Side-chain changes in an antibody Fv against a K channel tetramerization domain-containing protein

The starting design is an antibody Fv whose heavy chain (HC) and light chain (LC) loops sit against helices and loops of a K channel tetramerization domain-containing protein. All structures and binding changes here are computed predictions, not laboratory measurements.

Target: MSEERSMVNVLVNVCRFSTSRNTLLWDKSSFFSVLLSGRIPSCKDEEGAYFIDRDPTVFAFILNYLRTGELNLVGIDPVTLKNEAQFYGLDSLGF

Starting design: VH: QVQLQQPGAELVKPGASVKLSCKASGYTFTNHNMHWVKQRPGRGLEWIGRINPRLGVAAYNEKFKSKATLQVDKPSSTAYMQLSSLTSEDSAVYYCARSNIDTGGAMDYWGQGTTLTVSS VL: QAVVTQESALTTSPGETVTLTCRSSTGAVTERRWANWVQEKPDHLFTGLIGGTSNRLPGVPARFSGSLIGDKAALTITGGQTEDEAIYFCALRYKDVTVFGGGTKLTVL

Co-folded model of the target and the binder:
Amino acid sequence: MSEERSMVNVLVNVCRFSTSRNTLLWDKSSFFSVLLSGRIPSCKDEEGAYFIDRDPTVFAFILNYLRTGELNLVGIDPVTLKNEAQFYGLDSLGF
Amino acid sequence: QVQLQQPGAELVKPGASVKLSCKASGYTFTNHNMHWVKQRPGRGLEWIGRINPRLGVAAYNEKFKSKATLQVDKPSSTAYMQLSSLTSEDSAVYYCARSNIDTGGAMDYWGQGTTLTVSS
Amino acid sequence: QAVVTQESALTTSPGETVTLTCRSSTGAVTERRWANWVQEKPDHLFTGLIGGTSNRLPGVPARFSGSLIGDKAALTITGGQTEDEAIYFCALRYKDVTVFGGGTKLTVL
């Protein structure tokens, strides 16, 4: 079993998300490549979760897109989603 | 106005490495991804990869992973592509092109290309 | 490996409407392929036209439009001009990888 299926825990503000390494690395030019590389002095908690000081509600939309390749804009402000997608370095989320 | 400046030509020997440059001006360099594209006569365009200049990380076409390395220098607003172990199959015109999320990742502005000739 | 296919050549006349298509070997082209179109004119002059299937990029004349038609992405030039004679490439996105089509040479006679 490859490292790509290993579990990654992400703490976005106060919300915890669990996903696979492969899901986060869907776009290798994204922020998640930097986060998982260990090259930034990232805040990991004592349990090894990666900390992201951003809006967890928007992160949930982004994570679902990384999981499915589908983007559902219902219930989210497109400008807010665009700004967060830009922060995460996603190239293809376009509107 | 957006400009991407590339050297016009490079002549190198087989087996060597070369580092191609792309100097950006007219926009905030870190707000747009930079792509590299190969064009050979009669073979159309091949996407090599892209780099996020804010983050310094790249995505590659699998075909080019062992051939190309993408880098940026933020202070000079310059993107680089290093090509290693050059062969005649690497002789081509190489373009840089920018994109961002507003364009859906589309390459809106292109450099004029660098003609690379690999010859003994 | 996805293969992106375009007509090799098309001919039109000034004032006529022409449609170029872009097909994916993996199935129907959806909005998730983020189809984009690029124009190449002589002396390696590349210009982006359309991104995200239908969004006209800044400075691009209104006669250029993008859409999905059936299972394909399409670039339509409404009322073509002689200066539109060029090679047109589509590109489709597959996850974080971009794949170009073979290009369509448009001749305007």
């Amino acid at each position: 079993m490859s490292e790509e299926r290993s579990m990654v825990n992400v703490l976005v503000n106060v919300c915890r998300f669990s996903t696979s390494r492969n899901t986060l690395l869907w776009d290798k030019s994204s922020f998640f490549s930097v986060l998982l590389s260990g090259r930034i002095p990232s805040c990991k908690d004592e349990e090894g979760a990666y900390f992201i000081d951003r809006d967890p509600t928007v992160f949930a939309f982004i994570l679902n897109y990384l999981r499915t390749g589908e983007l559902n804009l219902v219930g989210i402000d497109p400008v807010t989603l665009k700004n967060e997608a830009q922060f995460y370095g996603l190239d293809s989320l376009g509107f | 106005q957006v400009q991407l400046q590339q050297p016009g030509a490079e002549l190198v020997k087989p087996g060597a490495s070369v580092k191609l440059s792309c100097k950006a001006s007219g926009y905030t360099f870190t707000n747009h991804n930079m792509h590299w594209v190969k064009q050979r006569p009669g073979r159309g365009l091949e996407w090599i990869g892209r780099i996020n200049p804010r983050l310094g990380v790249a995505a590659y076409n699998e075909k080019f992973k062992s051939k190309a390395t993408l880098q940026v220098d933020k202070p000079s607003s310059t993107a680089y592509m290093q090509l290693s172990s050059l062969t005649s199959e690497d002789s081509a015109v190489y373009y840089c092109a920018r994109s961002n999320i507003d364009t859906g990742g589309a390459m809106d502005y292109w450099g004029q290309g660098t003609t690379l000739t690999v010859s003994s | 490996q996805a293969v992106v296919t375009q007509e090799s050549a098309l001919t039109t006349s000034p004032g006529e409407t022409v449609t170029l298509t872009c097909r994916s070997s993996t199935g129907a082209v959806t909005e998730r392929r983020w189809a984009n179109w690029v124009q190449e004119k002589p002396d390696h002059l590349f210009t982006g036209l359309i991104g995200g299937t239908s969004n006209r990029l800044p400075g691009v004349p209104a006669r250029f439009s993008g859409s999905l038609i059936g299972d394909k992405a399409a670039l339509t030039i409404t009322g073509g001009q002689t200066e539109d004679e060029a090679i047109y490439f589509c590109a489709l996105r597959y996850k974080d990888v971009t794949v170009f089509g073979g290009g369509t040479k448009l001749t305007v006679l």

Numbering is sequential along each chain rather than by an antibody scheme. Binder residues are marked HC or LC, and unmarked residues belong to the target.

HC Arg50 and LC Arg93 each form salt bridges with Asp27 and Asp91. The second HC binding loop lies along Lys28 to Val34, the third reaches Lys82, Ala85 and Phe95, and LC Trp34 rests on Ser92 to Gly94.

Is there any binding benefit from HC R50M, HC G105Y and LC R93K, which replace both bridging arginines and a glycine grazing Asp91? None: the set is a large predicted liability, with no reliable pose. Weaker charge pairing and crowding are both plausible causes.

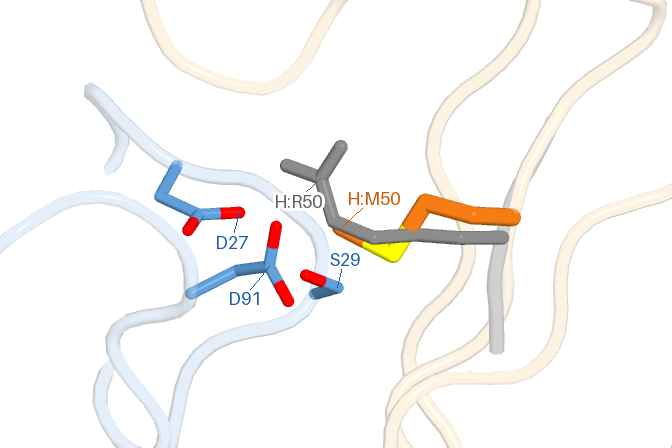
HC R50M on the earlier pose near Asp27, Ser29 and Asp91, with the old side chain gray, the new orange and target residues blue. Throughout, dashed lines are the polar contacts of just the one model drawn; only those that persist from model to model count as bonds in the text.

Is HC G105K alone, at that glycine beside Asp91, a downgrade? Yes, a large predicted downgrade, and the Fv cannot be placed confidently. Lysine could in principle pair with aspartate, so the result suggests that glycine's small size or flexibility matters more.

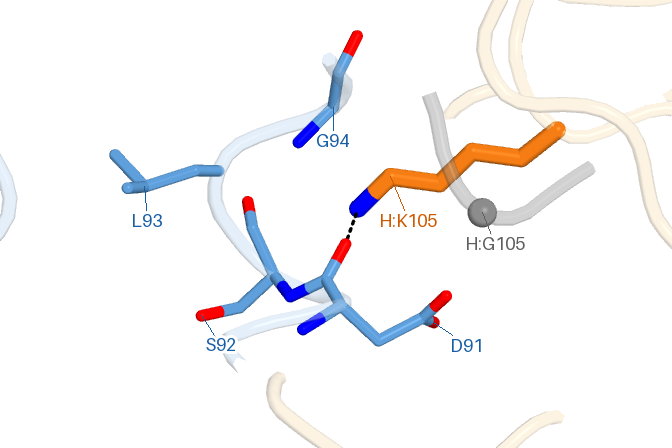
HC G105K beside Asp91 to Gly94.

HC Arg54 hydrogen-bonds to the Gln86 and Phe87 backbones, HC Gly105 skims Asp91, and LC Asp96 touches Asp27 and Lys28. Do HC R54L, HC G105M and LC D96S improve binding? No, a steep regression is predicted, with no settled pose. Replacing the glycine may be enough to explain it.

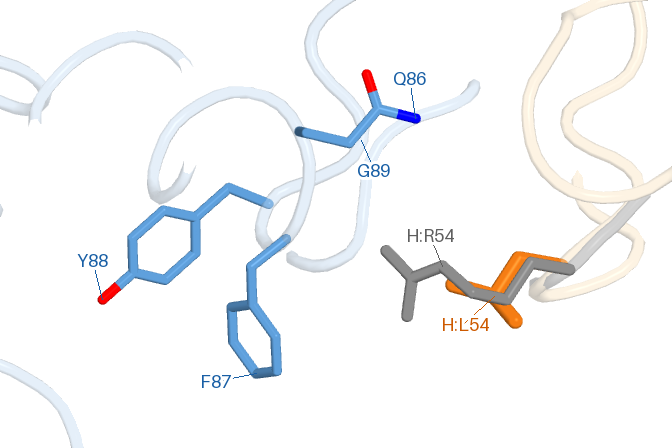
HC R54L on the earlier pose, near Gln86 and Phe87.

HC His35 has no steady contact, LC Lys95 lies against Trp26, and LC Asp96 adjoins Asp27. What is the likely effect of HC H35S, LC K95N and LC D96L? Likely a large loss in predicted binding. Without a dependable pose, contacts cannot explain it.

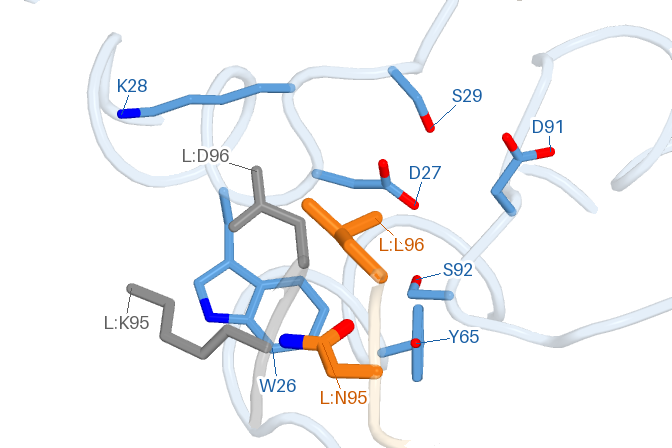
LC D96L and K95N near Trp26, Asp27 and Lys28.

LC Arg32 pairs with Glu70, LC Arg93 bridges both aspartates, and LC Lys95 meets Trp26. How does a mutant with LC R32K, R93H and K95N compare with the starting design? It falls far short in predicted affinity, and its placement is uncertain. Histidine, short and mostly neutral, probably cannot maintain the bridges.

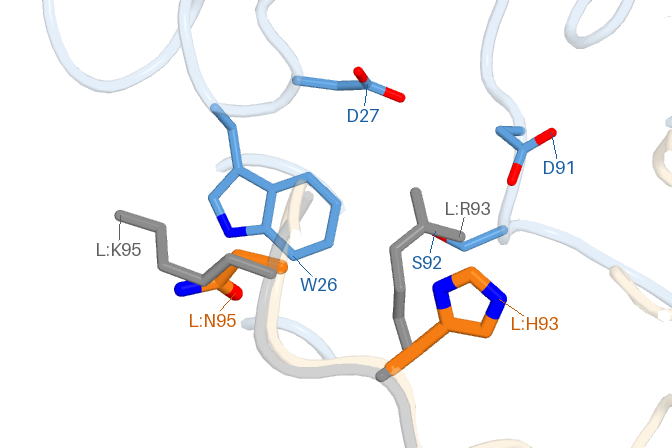
LC R93H and K95N on the earlier pose, near Trp26, Asp27 and Asp91.

Is there any benefit from HC V57A, where valine contacts Ser29, Ser33 and Val34? Yes, a predicted benefit, and it is carried forward. Alanine retains only Ser29, HC Leu55 loses Val34, and HC Asp102 gains a backbone hydrogen bond with Phe95. A smaller side chain may let the Fv settle more comfortably.

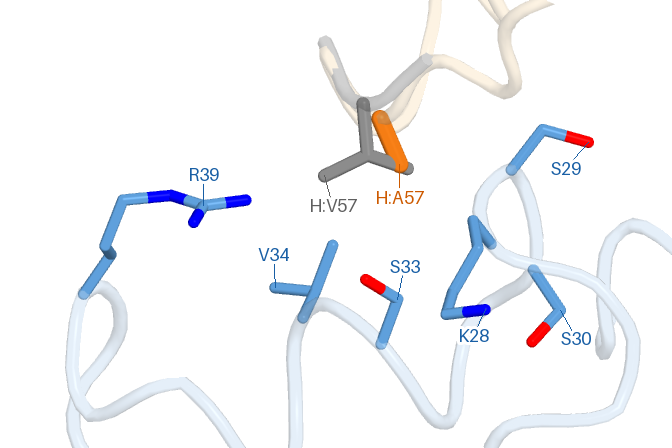
HC V57A near Ser29, Ser33 and Val34.

HC Ser99 now grazes Asp91, HC Asp102 holds Lys82 and Phe95, and LC Asp96 touches Asp27 and Lys28. Should HC S99N, HC D102S and LC D96Q count as a downgrade? Yes, a severe one in the prediction. No trustworthy pose emerges, leaving the cause unresolved.

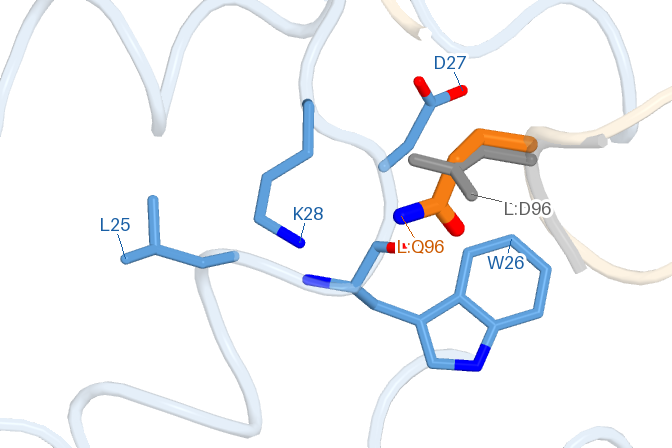
LC D96Q on the earlier pose, near Asp27 and Lys28.

HC Asn31 brushes Gln86, HC Asn33 hydrogen-bonds to Asp91, and HC Arg54 to the Gln86 and Phe87 backbones. Are HC N31D, N33S and R54V an improvement? No, a large predicted regression. The aspartate still brushes Gln86, serine hardly reaches Asp91, and valine has no steady partner, so lost hydrogen bonds are a plausible cause.

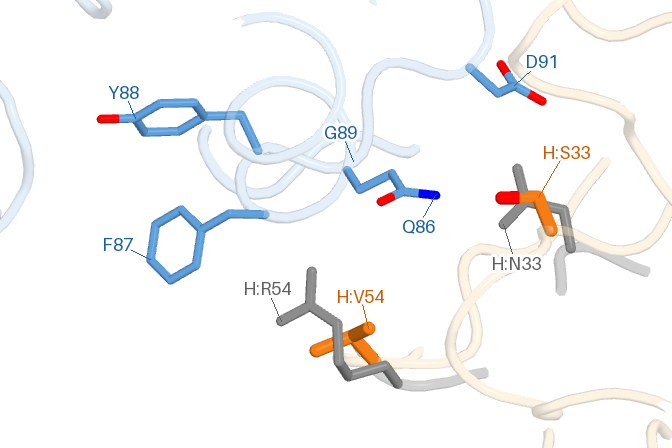
HC R54V and N33S near Gln86, Phe87 and Asp91.

HC Leu55 touches Ser30 and Phe31, HC Ile101 now meets Gln86 and Asp91, and HC Gly104 skims Asp91 and Gly94. What is the likely effect of HC L55Y, I101F and G104S? A predicted gain, making this the best design so far. Tyrosine covers Phe31, Val34 and Phe87 and hydrogen-bonds to the Phe87 backbone, while HC Arg54 loses its contacts. Phenylalanine spans Lys82, Ala85, Gln86, Asp91 and Gly94, and serine bonds backbone to backbone with Gly94. The broad rings probably fill these surfaces better, though no substitution can be credited alone.

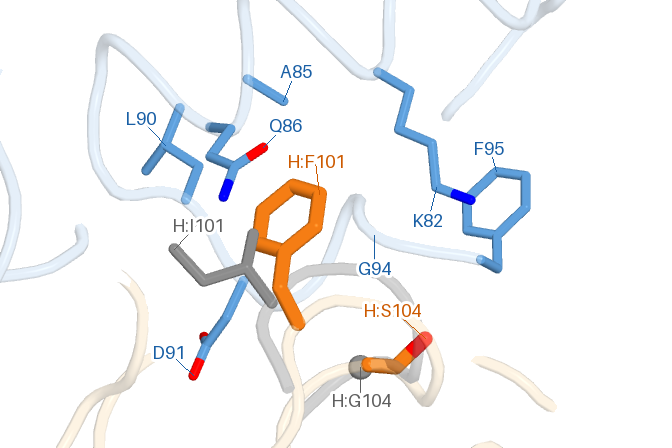
HC I101F and G104S near Lys82, Ala85 and Gly94.

HC Arg50 now engages Asp27 and Ser29, HC Ala58 grazes Lys28 and Ser29, and LC Asp96 faces the like-charged Asp27. How do HC R50N, HC A58K and LC D96N compare with the best design so far? They fall far short in predicted affinity. LC Asn96 hydrogen-bonds to Asp27 and Ser29, but both new HC residues make only glancing contact. Losing the arginine's bonds may outweigh any relief of repulsion.

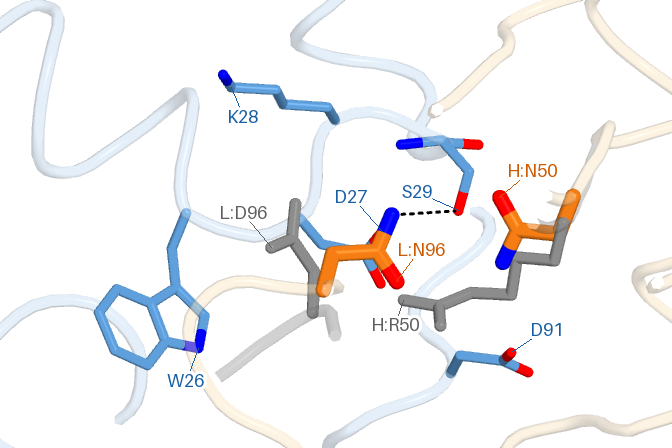
LC D96N and HC R50N near Asp27, Ser29 and Asp91.

HC Phe101 lies across the Lys82 helix, HC Ser104 bonds to Gly94, and LC Arg32 pairs with Glu70. Is anything gained from HC F101R, HC S104L and LC R32L? Nothing: they are a major predicted liability, without a reliable pose. An arginine near positive Lys82 and a missing salt bridge could both contribute.

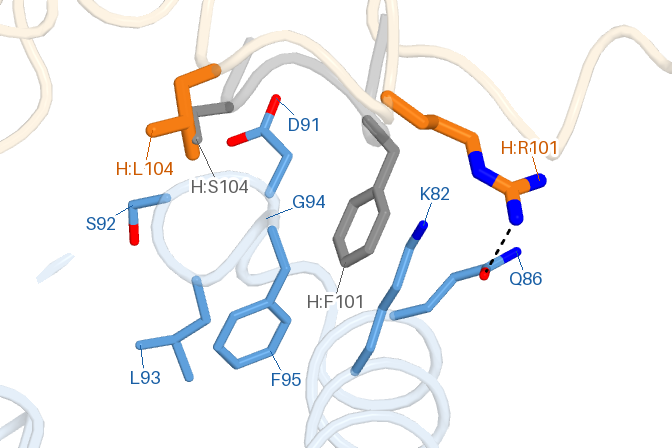
HC F101R and S104L near Lys82, Asp91 and Gly94.

Are HC N33K, HC F101S and LC K95Y a downgrade, given that the old residues contact Asp91, the Lys82 helix and Trp26 respectively? Yes, a large predicted downgrade. Lysine bridges Asp27 and Asp91 and tyrosine retains Trp26, but serine touches only Asp91. The new polar contacts may not repay the lost aromatic packing.

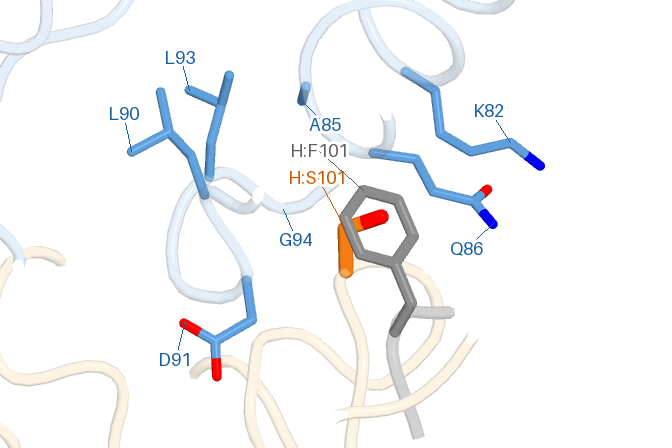
HC F101S near Lys82, Ala85 and Asp91.

HC Arg50 engages Asp27 and Ser29, HC Ala57 rests on Ser29, and HC Asp102 pairs with Lys82. Do HC R50Q, A57G and D102S improve binding? No, predicted binding is neither better nor worse, and they are not kept. Glutamine hydrogen-bonds to Asp27 and Ser29, glycine makes faint contacts, and serine lies against Lys82 with a backbone bond to Phe95. These neutral contacts may compensate for the two salt bridges.

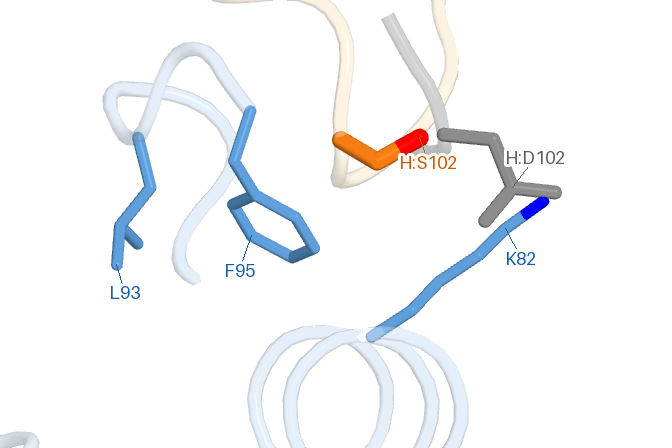
HC D102S near Lys82 and Phe95, with the old binder laid onto the new pose.

HC Asn52 skims Ser29 and Gly89, HC Ser104 bonds to Gly94, and HC Gly105 grazes Asp91. What should we expect from HC N52D, S104Q and G105N? A large predicted loss. Glutamine still bonds to Gly94 and the other two remain marginal, so the contacts explain little. Replacing the glycine is again a suspect.

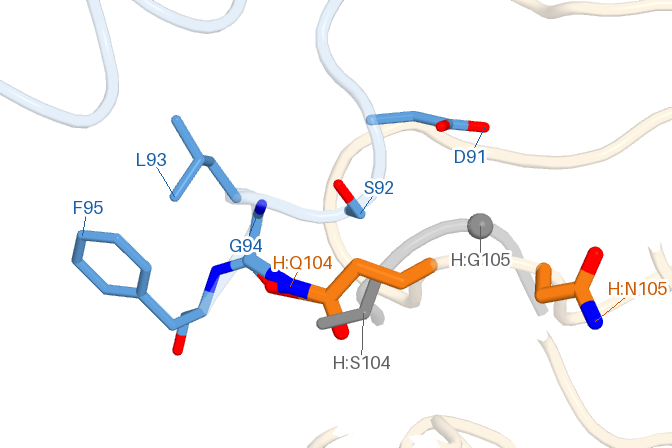
HC S104Q and G105N beside Asp91 to Phe95.

HC Tyr55 covers Phe31, Val34 and Phe87, HC Ala59 meets Lys28, and LC Arg93 bridges both aspartates. How do HC Y55S, HC A59V and LC R93M measure up? They fall far short in modelled affinity, with no convincing pose. Removing the ring and the charge probably weakens two anchors at once.

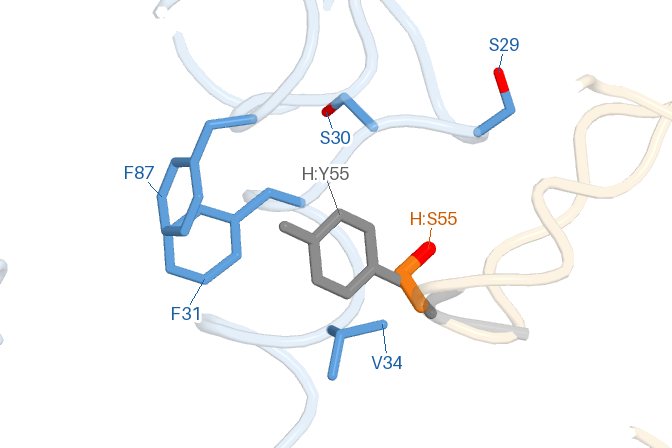
HC Y55S on the earlier pose, near Phe31, Val34 and Phe87.

HC Ala58 brushes Lys28 and Ser29, HC Ser104 bonds to Gly94, and HC Gly105 borders Asp91. Is there any benefit from HC A58G, S104Y and G105R? None: a heavy liability is predicted. Arginine bonds to the Asp91 and Leu93 backbones, but the new tyrosine has no steady contact, and HC Tyr55, Ala59 and Phe101 each lose one. The added bulk may shift the Fv.

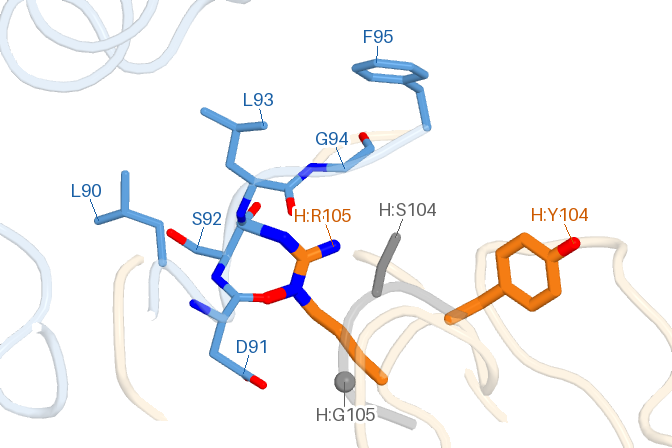
HC G105R and S104Y beside Leu90 to Phe95.

HC Arg54 now lacks a steady partner, HC Ser99 grazes Asp91, and LC Lys95 lies against Trp26. Are HC R54K, HC S99G and LC K95R a downgrade? No, a predicted upgrade, and all three are kept. Lysine skims Gln86 and Phe87, glycine has no steady contact, and arginine retains Trp26. HC Asn31 gains a hydrogen bond to Gln86, and HC Asn52 settles against Ser29. Arginine's flat charged group may suit the tryptophan ring, but its contribution is not isolated.

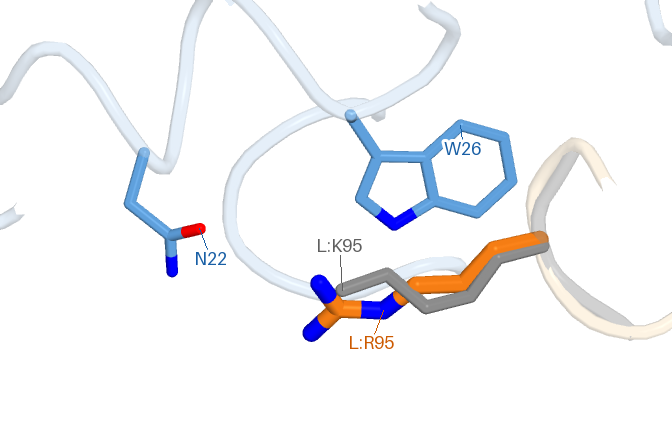
LC K95R near Asn22 and Trp26.

Does LC R93H alone, replacing the arginine that bridges Asp27 and Asp91, improve binding? No, it is a predicted regression and is not kept. Histidine makes no steady contact, and LC Glu31 ends up near the like-charged Glu70. The site probably needs arginine's reach and charge.

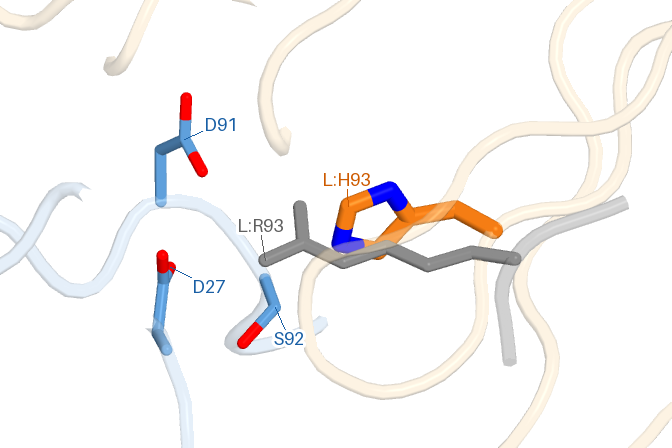
LC R93H near Asp27, Asp91 and Ser92.

The best design overall carries HC R54K, L55Y, V57A, S99G, I101F and G104S with LC K95R. Its interface is modelled confidently, and its predicted binding is far better than at the start.

Final design: VH: QVQLQQPGAELVKPGASVKLSCKASGYTFTNHNMHWVKQRPGRGLEWIGRINPKYGAAAYNEKFKSKATLQVDKPSSTAYMQLSSLTSEDSAVYYCARGNFDTSGAMDYWGQGTTLTVSS VL: QAVVTQESALTTSPGETVTLTCRSSTGAVTERRWANWVQEKPDHLFTGLIGGTSNRLPGVPARFSGSLIGDKAALTITGGQTEDEAIYFCALRYRDVTVFGGGTKLTVL

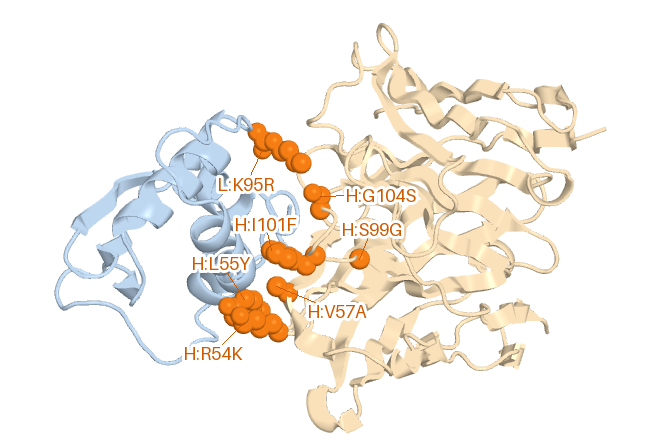
The final complex, with the target pale blue, the binder pale orange and changed side chains as orange spheres.

The predictions favor a binder that meets Asp27 and Asp91 with long positive or hydrogen-bonding side chains. Arginine at LC 93 has the clearest support, with HC Asn33 also bonding to Asp91. HC 50 appears to need enough reach for Asp27 and Ser29, which arginine supplies, as does glutamine in one combination.

Around this polar center, they favor aromatic rings at HC 55, against Phe31, Val34 and Phe87, and at HC 101, against the Lys82 helix, along with serine at HC 104 by Gly94 and arginine at LC 95 on Trp26. Those preferences come from grouped substitutions, whereas alanine at HC 57 and glycine at HC 105 are supported by single ones. The predictions argue against adding a side chain at HC 105, adding bulk at HC 104, or trading either ring for a polar residue, even when new salt bridges appear elsewhere.